Side-chain changes in a minibinder against a Crp-type protein

The target was an HTH Crp-type domain-containing protein from Rhizobiaceae, with this sequence: MYREPSSFDTDQRKSELSIARKRVFPAGSILFEPEGRSCVLFFISGWSVSRKILANGTRIVIEFMLRGDMVWTLSSDMTQETIQALSDVTAYEFPVPPGTRGPDLSPRIQQNFVHEMLKRQARLTERLANIARRDALERTGHLLLELAVRAGKPDRPGFDGFECPLTQSDIGDAVGLSSVHINRVLKEMRLKGLLSFRNGIVEFLDRRRLAELVDFDPGYLSTNPG

The starting design was a 91-residue minibinder: SASGPIGTVPRENGFFIILVEPDPDVNITFDVDELLDRIQAVIDEYVPFGLDPLFLIGGLFIVPEDEDVDEETSEAFEAAIEAVLDEFANQ

Co-folded model of the target and the binder:
């Protein structure tokens, strides 16, 4: 079996093995800005947001990243998006040199990238439907139901809800409404016995009724469409 | 999760994070490509049991734990990775 001399390989391999890094981002810190490094971020814990500033100065939320989500910052760079931590975030970062192509990655990673892109497309499609046809209560309720599924079930018997670090401004930027309007909608949902969002905790008071009211079907969030 | 002089395999928030990161003072006397191939072989063995990797680049492997994976299988996977790391650390 032919192999190159191990001595020069060892030094280069040790350096390459040190490239991957665990990153911790305090709440409020910036993970990526346009023209930043090309890398993959794999989110272990915490909440992050991708935002875009429009030409008129208006800010919108493009996407939230939670546990198990993956982003290649080249995608965010192409659309001039900034990524910011909304809570303390732990992620693993792996640099991806400019010009890296999908076939240069293992087949399993290529499949996982495609799967992640399809899941993101499904979420963005539902958000488009939300903004195009739903009223303020429906937009807000649909978003919170989606985030509940993505955040996962808490290990807390009898509790139907999730910890949510979003501000009313964050929610408004995601669904195209002012924070004042979101405030009114949240109060309305509480008075109607649908959900309560207080002290960073979303609690569903009648989850089934809310899901029916806002036409929420979690099928687009499934990893095994069946 | 276990750690050693050439790598760690923390189990973090439903993921196995396999990071091959030799301590700065460790003299590498082993074939790094062989180590990575051995880790890949263990991962491949456990894919049918619900430990399907998401990220396999360089010295970083991220393997999520499917909700259906029982604890005995997860512990066996972790032990198998630890055994590979220990073997190469003792060469």
């Amino acid at each position: 079996m032919y192999r190159e001399p191990s001595s020069f390989d060892t030094d280069q391999r040790k350096s390459e093995l040190s490239i991957a890094r665990k990153r911790v981002f305090p709440a409020g810190s910036i993970l990526f800005e346009p023209e930043g490094r090309s890398c993959v971020l794999f989110f272990i814990s915490g909440w992050s947001v991708s935002r875009k500033i429009l030409a008129n100065g208006t800010r919108i939320v493009i996407e939230f990243m939670l546990r198990g989500d993956m982003v290649w910052t080249l995608s965010s760079d192409m659309t001039q998006e900034t990524i910011q931590a909304l809570s303390d975030v732990t992620a693993y970062e792996f640099p991806v040199p400019p010009g890296t192509r999908g076939p240069d990655l293992s087949p399993r990673i290529q499949q996982n990238f495609v799967h992640e892109m399809l899941k993101r497309q499904a979420r963005l499609t539902e958000r488009l439907a939300n903004i195009a046809r739903r009223d303020a209560l429906e937009r807000t309720g649909h978003l919170l139901l989606e985030l509940a599924v993505r955040a996962g079930k808490p290990d807390r018997p009898g509790f139907d809800g999730f910890e949510c670090p979003l501000t009313q401004s964050d929610i408004g930027d995601a669904v195209g409404l002012s924070s004042v309007h979101i405030n009114r909608v949240l109060k309305e949902m509480r008075l109607k016995g649908l959900l309560s969002f207080r002290n960073g905790i979303v609690e569903f008071l009648d989850r089934r009724r809310l899901a029916e009211l806002v036409d929420f079907d979690p099928g687009y969030l499934s990893t095994n469409p069946g | 999760s276990a750690s050693g002089p050439i790598g760690t395999v923390p189990r973090e928030n439903g993921f196995f994070i396999i990071l091959v990161e030799p301590d700065p003072d460790v003299n590498i006397t082993f074939d790094v490509d062989e180590l990575l191939d051995r880790i890949q072989a263990v991962i491949d063995e456990y894919v049918p049991f619900g430990l399907d990797p998401l990220f396999l680049i360089g010295g970083l492997f991220i393997v999520p734990e499917d909700e259906d994976v029982d604890e005995e299988t997860s512990e066996a996977f972790e032990a198998a990775i630890e055994a590979v790391l220990d073997e190469f650390a003792n060469q």

The site spanned target strands bearing hydrophobic F42, I44, Y92 and F94, a helix bearing R13, K14 and L17, and helical R108, I109 and N112. Target K22 and R67 added further positive charge. All structures and binding effects described here were predicted by computation, not measured. Each mutant was made from the best design so far, the incumbent, and compared with it.

The first mutant was E12->D/D31->W. Binder strand residue E12 formed a salt bridge with target K22 and lay against target I44, while loop residue D31 had no steady contact. Predicted binding after these changes was greatly reduced, and the starting design stayed. No reliable bound arrangement emerged. The shorter aspartate may have reached the lysine poorly, but the bulky tryptophan could also have been responsible.

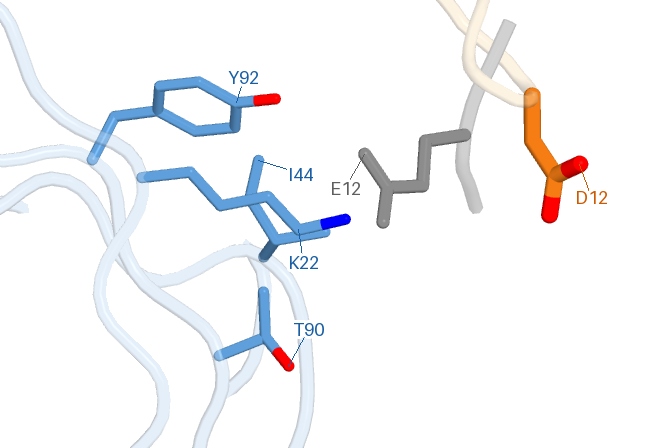
E12->D is overlaid on the incumbent's pose, with the old side chain gray, the new one orange, and target K22, I44, T90 and Y92 blue. Dashes in these pictures mark polar contacts in a single prediction; a bond that most other predictions lack is treated as absent in the text.

F15->E/F55->Y changed two binder strands. F15 rested on target F42, I44 and R67, and F55 grazed target I109. The takeaway was that predicted binding deteriorated sharply, with no dependable placement for the binder. Burying a carboxylate against hydrophobic side chains is costly, which made F15->E the likelier cause.

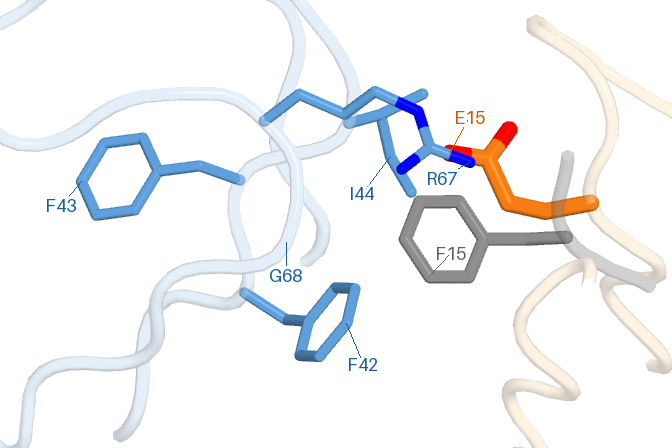
F15->E is overlaid on the incumbent's pose beside target F42, F43, I44, R67 and G68.

F15->E/Q40->D paired the same phenylalanine replacement with a change at binder helix residue Q40, which brushed target R108. This variant showed far poorer predicted binding and could not be placed with confidence. The shared glutamate was again the suspect, although it had not been tested alone.

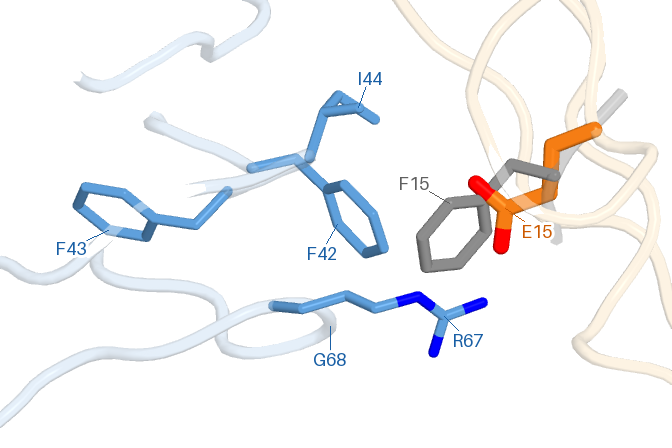
Target F42, F43, I44, R67 and G68 surround F15->E, shown on the incumbent's pose.

In D44->N/P53->L, neither the binder's helical D44 nor its strand residue P53 had steadily touched the target. The variant was predicted to bind much less strongly than the incumbent and gave no trustworthy complex. The contacts did not explain this.

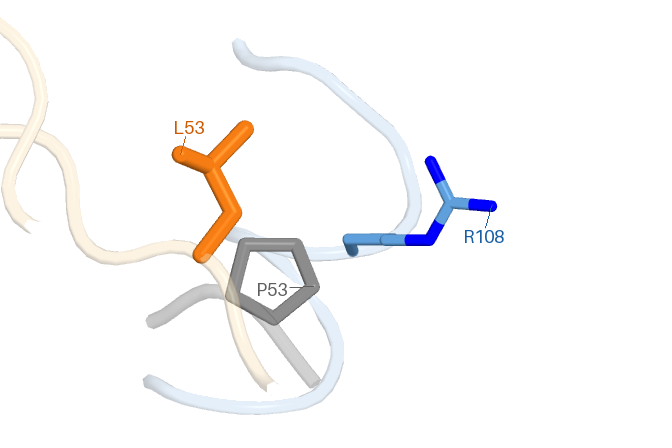
P53->L is overlaid on the incumbent's pose near target R108.

L54->A/G58->K altered a binder strand leucine lying against target F42 and a loop glycine that skimmed target L17 and F94. The variant was expected to bind far worse, and its position on the target was unresolved. Lost leucine packing or a long, charged side chain in a tight loop could each have contributed.

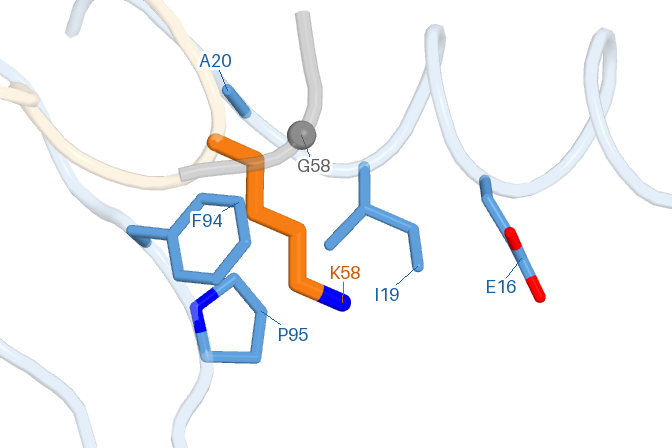
G58->K appears on the incumbent's pose with target E16, I19, A20, F94 and P95.

E12->R/L56->G replaced the binder's salt-bridge partner for target K22 and a strand leucine lightly touching target R108 and I109. The pair greatly weakened predicted binding, leaving no reliable complex. Arginine might have been repelled by the lysine, and glycine might have loosened the strand.

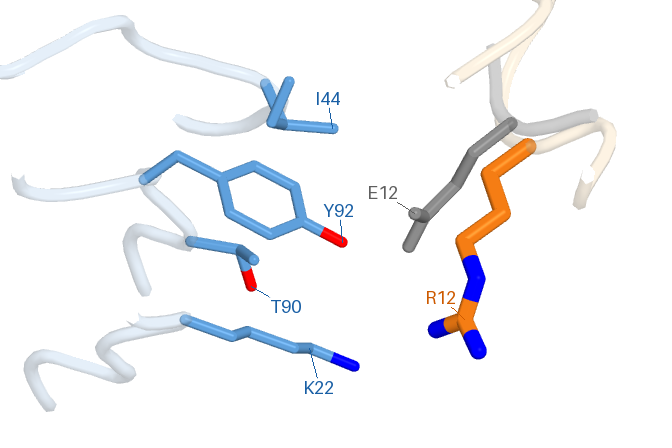
E12->R is shown with target K22, I44, T90 and Y92.

F15->Y/D31->E changed the binder ring resting on target F42, I44 and R67, plus the loop aspartate without a steady partner. Predicted binding afterward was about unchanged, so neither change was kept. Y15 retained the packing and hydrogen-bonded to target R67 and the backbone of target G68. E31 formed a salt bridge with target R13 as binder D33 lost its own, and the backbones of binder I28 and F30 also bonded to that arginine. Keeping the ring probably preserved the fit, but the added bonds brought no clear gain.

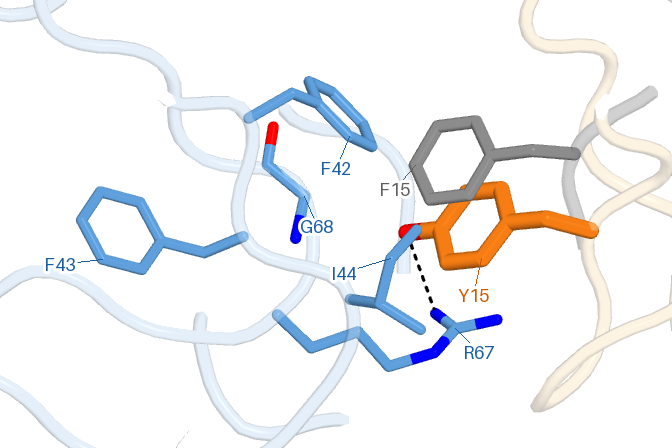
F15->Y is shown among target F42, F43, I44, R67 and G68.

D52->L/I62->T involved two binder strand residues: D52 had no lasting contact, and I62 pressed against target F42. Here predicted binding deteriorated severely, and no credible arrangement emerged. Smaller, polar threonine may have covered the target ring poorly, though an effect of the new leucine could not be excluded.

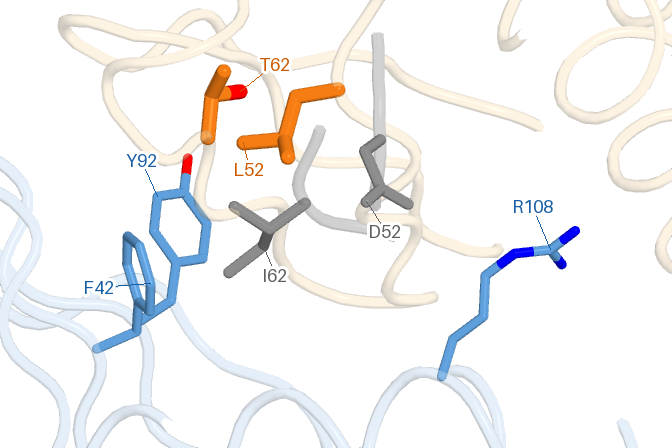
D52->L/I62->T is overlaid on the incumbent's pose with target F42, Y92 and R108.

D44->Q/L54->F changed the binder's noncontacting helix aspartate and its leucine against target F42. The variant showed essentially unchanged predicted binding and was not carried forward. Q44 grazed target R108, while F54 still met target F42 and made a backbone hydrogen bond to target N112. Binder D23 gained a backbone bond to target K14, and binder I28 met target R13. Position 54 apparently had room for a ring without needing one.

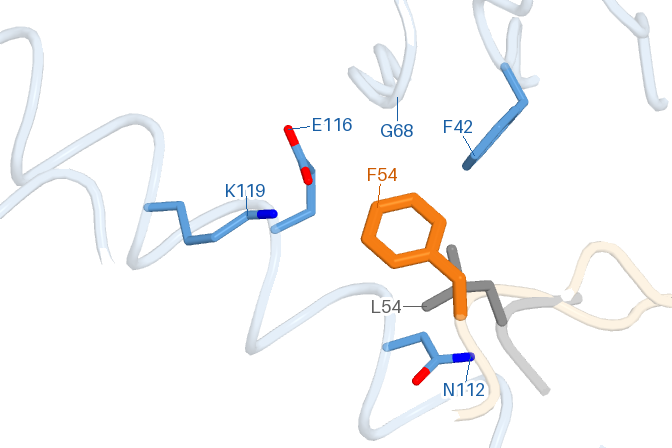
L54->F is shown with target F42, G68, N112, E116 and K119.

L54->A/L56->Q replaced two leucines on one binder strand, the first against target F42 and the second just reaching target R108 and I109. The variant was predicted to bind more strongly than the incumbent and took its place. A54 brushed target N112, and Q56 lightly touched target S106, R108, I109 and N112. Glutamine may have suited that largely polar patch, though neither change was isolated. The tolerance of alanine here also cast suspicion on G58->K in the earlier pairing.

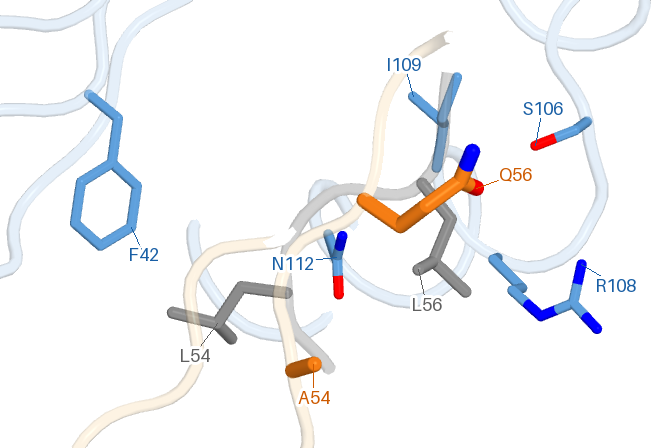
L54->A/L56->Q is shown with target F42, S106, R108, I109 and N112.

P10->E/P64->E replaced two binder strand prolines, neither in steady contact with the target. The variant was expected to bind better and became the incumbent. E64 formed a salt bridge with target R67, E10 skimmed target Y92, and binder I17 gained packing against target I44. The new charge pair was a plausible reason, although removing prolines might also have helped the strands.

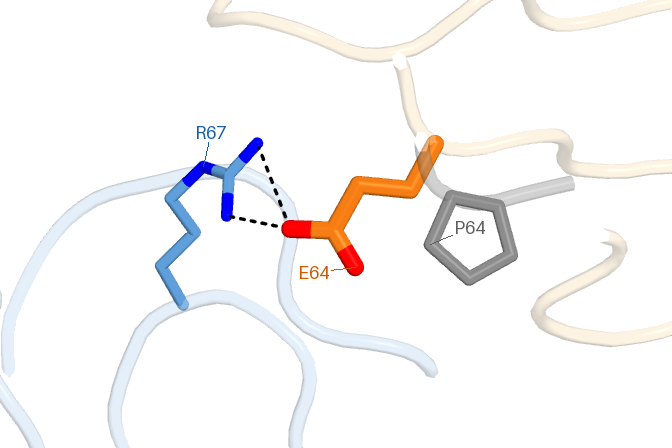
P64->E is shown beside target R67.

V20->W/G59->I changed a binder strand valine lying against target L17 and a loop glycine grazing the same leucine. The pair greatly weakened predicted binding. The binder shifted, with I59 now against the leucine and W20 scarcely reaching it. Binder P22 lost its packing there, and binder D23 and P24 lost backbone hydrogen bonds to target K14. The added bulk probably displaced the binder from the target helix.

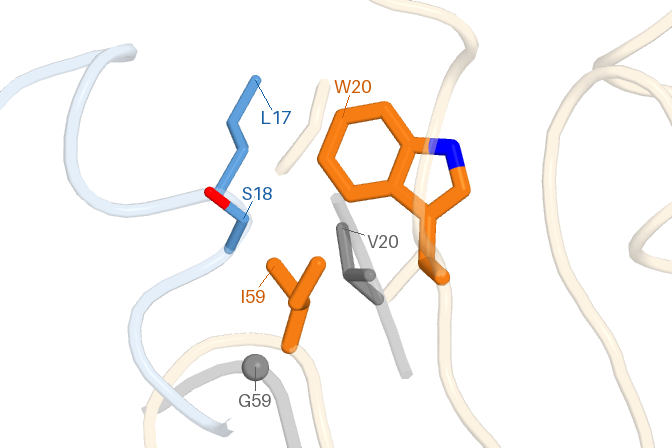
V20->W/G59->I is shown with target L17 and S18.

F15->E/I62->T replaced two binder strand residues that covered target F42, with F15 also meeting target I44 and R67. Computed binding after these changes fell steeply, and the binder had no reliable placement. Both changes put polar groups against a hydrophobic surface, which likely removed favorable burial.

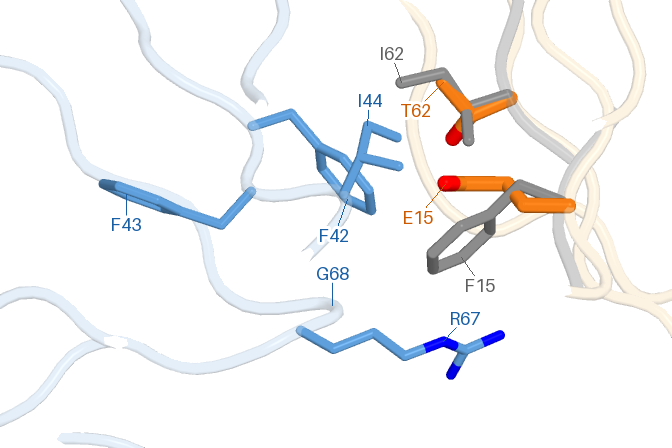
F15->E/I62->T appears on the incumbent's pose with target F42, F43, I44, R67 and G68.

I28->P/D33->E changed a binder loop residue touching target T10 and K14 and a helix residue salt-bridged to target R13. The takeaway was that predicted binding held roughly steady, and the incumbent stayed. P28 had no steady contact, and E33 only brushed target T10, suggesting that the original contacts were dispensable.

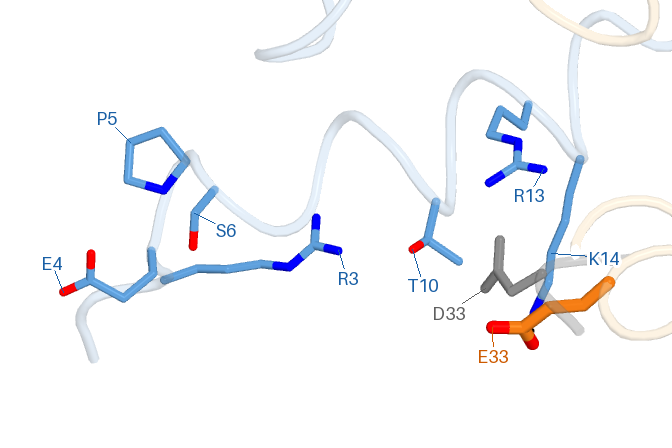
D33->E is shown with target R3, E4, P5, S6, T10, R13 and K14.

F15->P/A41->D altered the binder ring against target F42, I44 and R67, and a helix alanine with no lasting contact. The variant showed much poorer predicted binding and yielded no dependable complex. Proline lacks both the aromatic ring and a backbone amide hydrogen, so it may have disturbed packing and strand alike, though the aspartate's share was unknown.

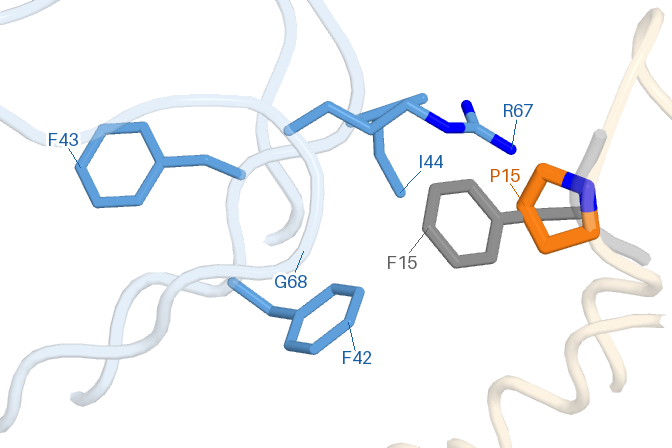
F15->P is overlaid on the incumbent's pose among target F42, F43, I44, R67 and G68.

In E10->M/N13->M, binder strand residue E10 had skimmed target Y92, while loop residue N13 had hydrogen-bonded to the backbone of target I44 and made a backbone bond with target R67. The variant was predicted to bind less strongly than the incumbent. M13 kept the latter bond but traded the former for packing against target I44 and S45. M10 still grazed target Y92, and binder I17 lost contact with target I44. Nonpolar contact seemingly did not repay the lost hydrogen bond, although position 10 may have contributed.

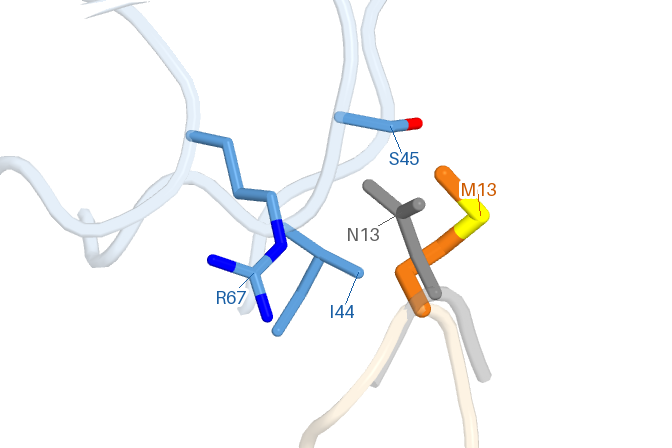
N13->M is shown with target I44, S45 and R67.

F15->I/G58->D changed the binder phenylalanine on target F42, I44 and R67, and the loop glycine lightly touching target E16, L17 and F94. The variant was expected to bind far worse. I15 kept the other two contacts but lost target F42. D58 pressed against target L17 and F94, while binder V20, P22 and L36 all lost that leucine. The missing ring and a crowded, charged loop were both plausible causes.

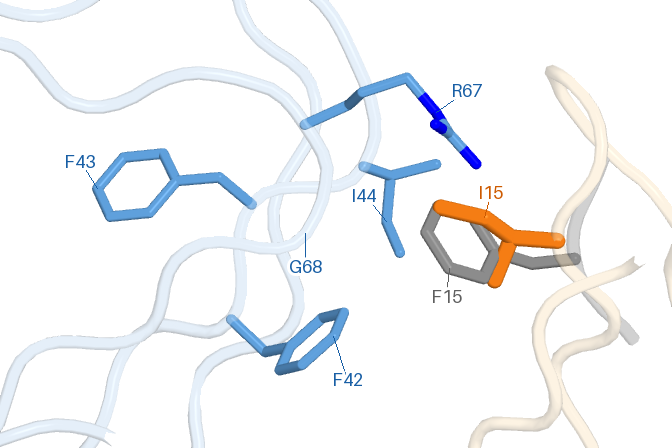
F15->I is shown among target F42, F43, I44, R67 and G68.

V20->N/I62->N replaced binder strand residues resting on target L17 and F42, respectively. The changes greatly weakened predicted binding, and no bound arrangement could be trusted. Polar amides were probably poor partners for these two hydrophobic patches.

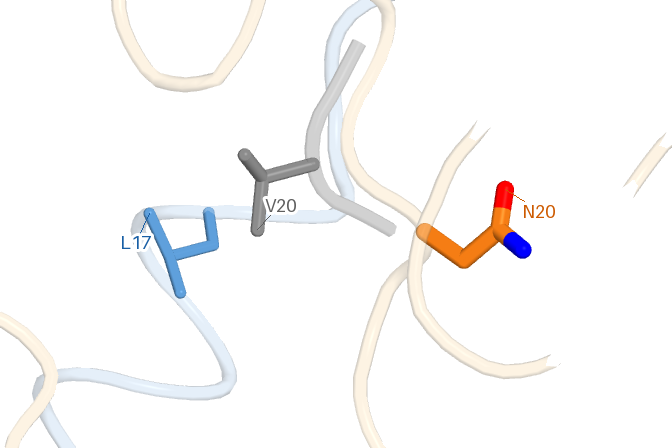
V20->N is overlaid on the incumbent's pose beside target L17.

The best design overall carried P10->E/L54->A/L56->Q/P64->E and was predicted to bind far better than the start: SASGPIGTVERENGFFIILVEPDPDVNITFDVDELLDRIQAVIDEYVPFGLDPAFQIGGLFIVEEDEDVDEETSEAFEAAIEAVLDEFANQ

In its confidently modelled interface, binder A54 lay against target F42, and binder F55 against target V40, F42, M70 and N112. Binder Q56 rested on target R108 and made a backbone hydrogen bond with target N112.

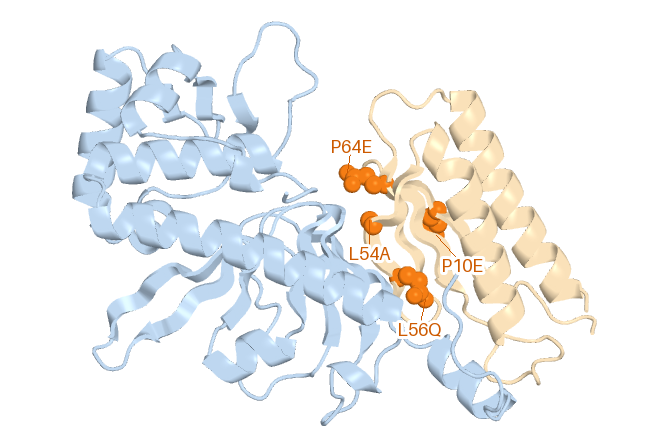
The whole final complex is shown with the target pale blue, the binder pale orange, and side chains that differ from the start as orange spheres.

The predictions favored a hydrophobic binder face over the target's strands: phenylalanine or tyrosine at 15 and a nonpolar side chain at 62, accompanied by binder I17, F55, I57 and L60. Against target L17, they favored the compact packing of binder V20, P22, V32 and L36, with the nearby loop backbone bonded to target K14. Around these patches, the preferred design had glutamates at 12 and 64 for target K22 and R67, asparagine at 13 for the backbone of target I44, and glutamine at 56 near target R108. Binder positions 28, 33 and 54 tolerated change.

The predictions argued against losing the ring at binder position 15, placing polar residues at 20 or 62, adding bulk at 20, replacing the glycines at 58 and 59, and shortening the side chain or reversing the charge at 12. Because every change came with a partner, each of these preferences remained an inference.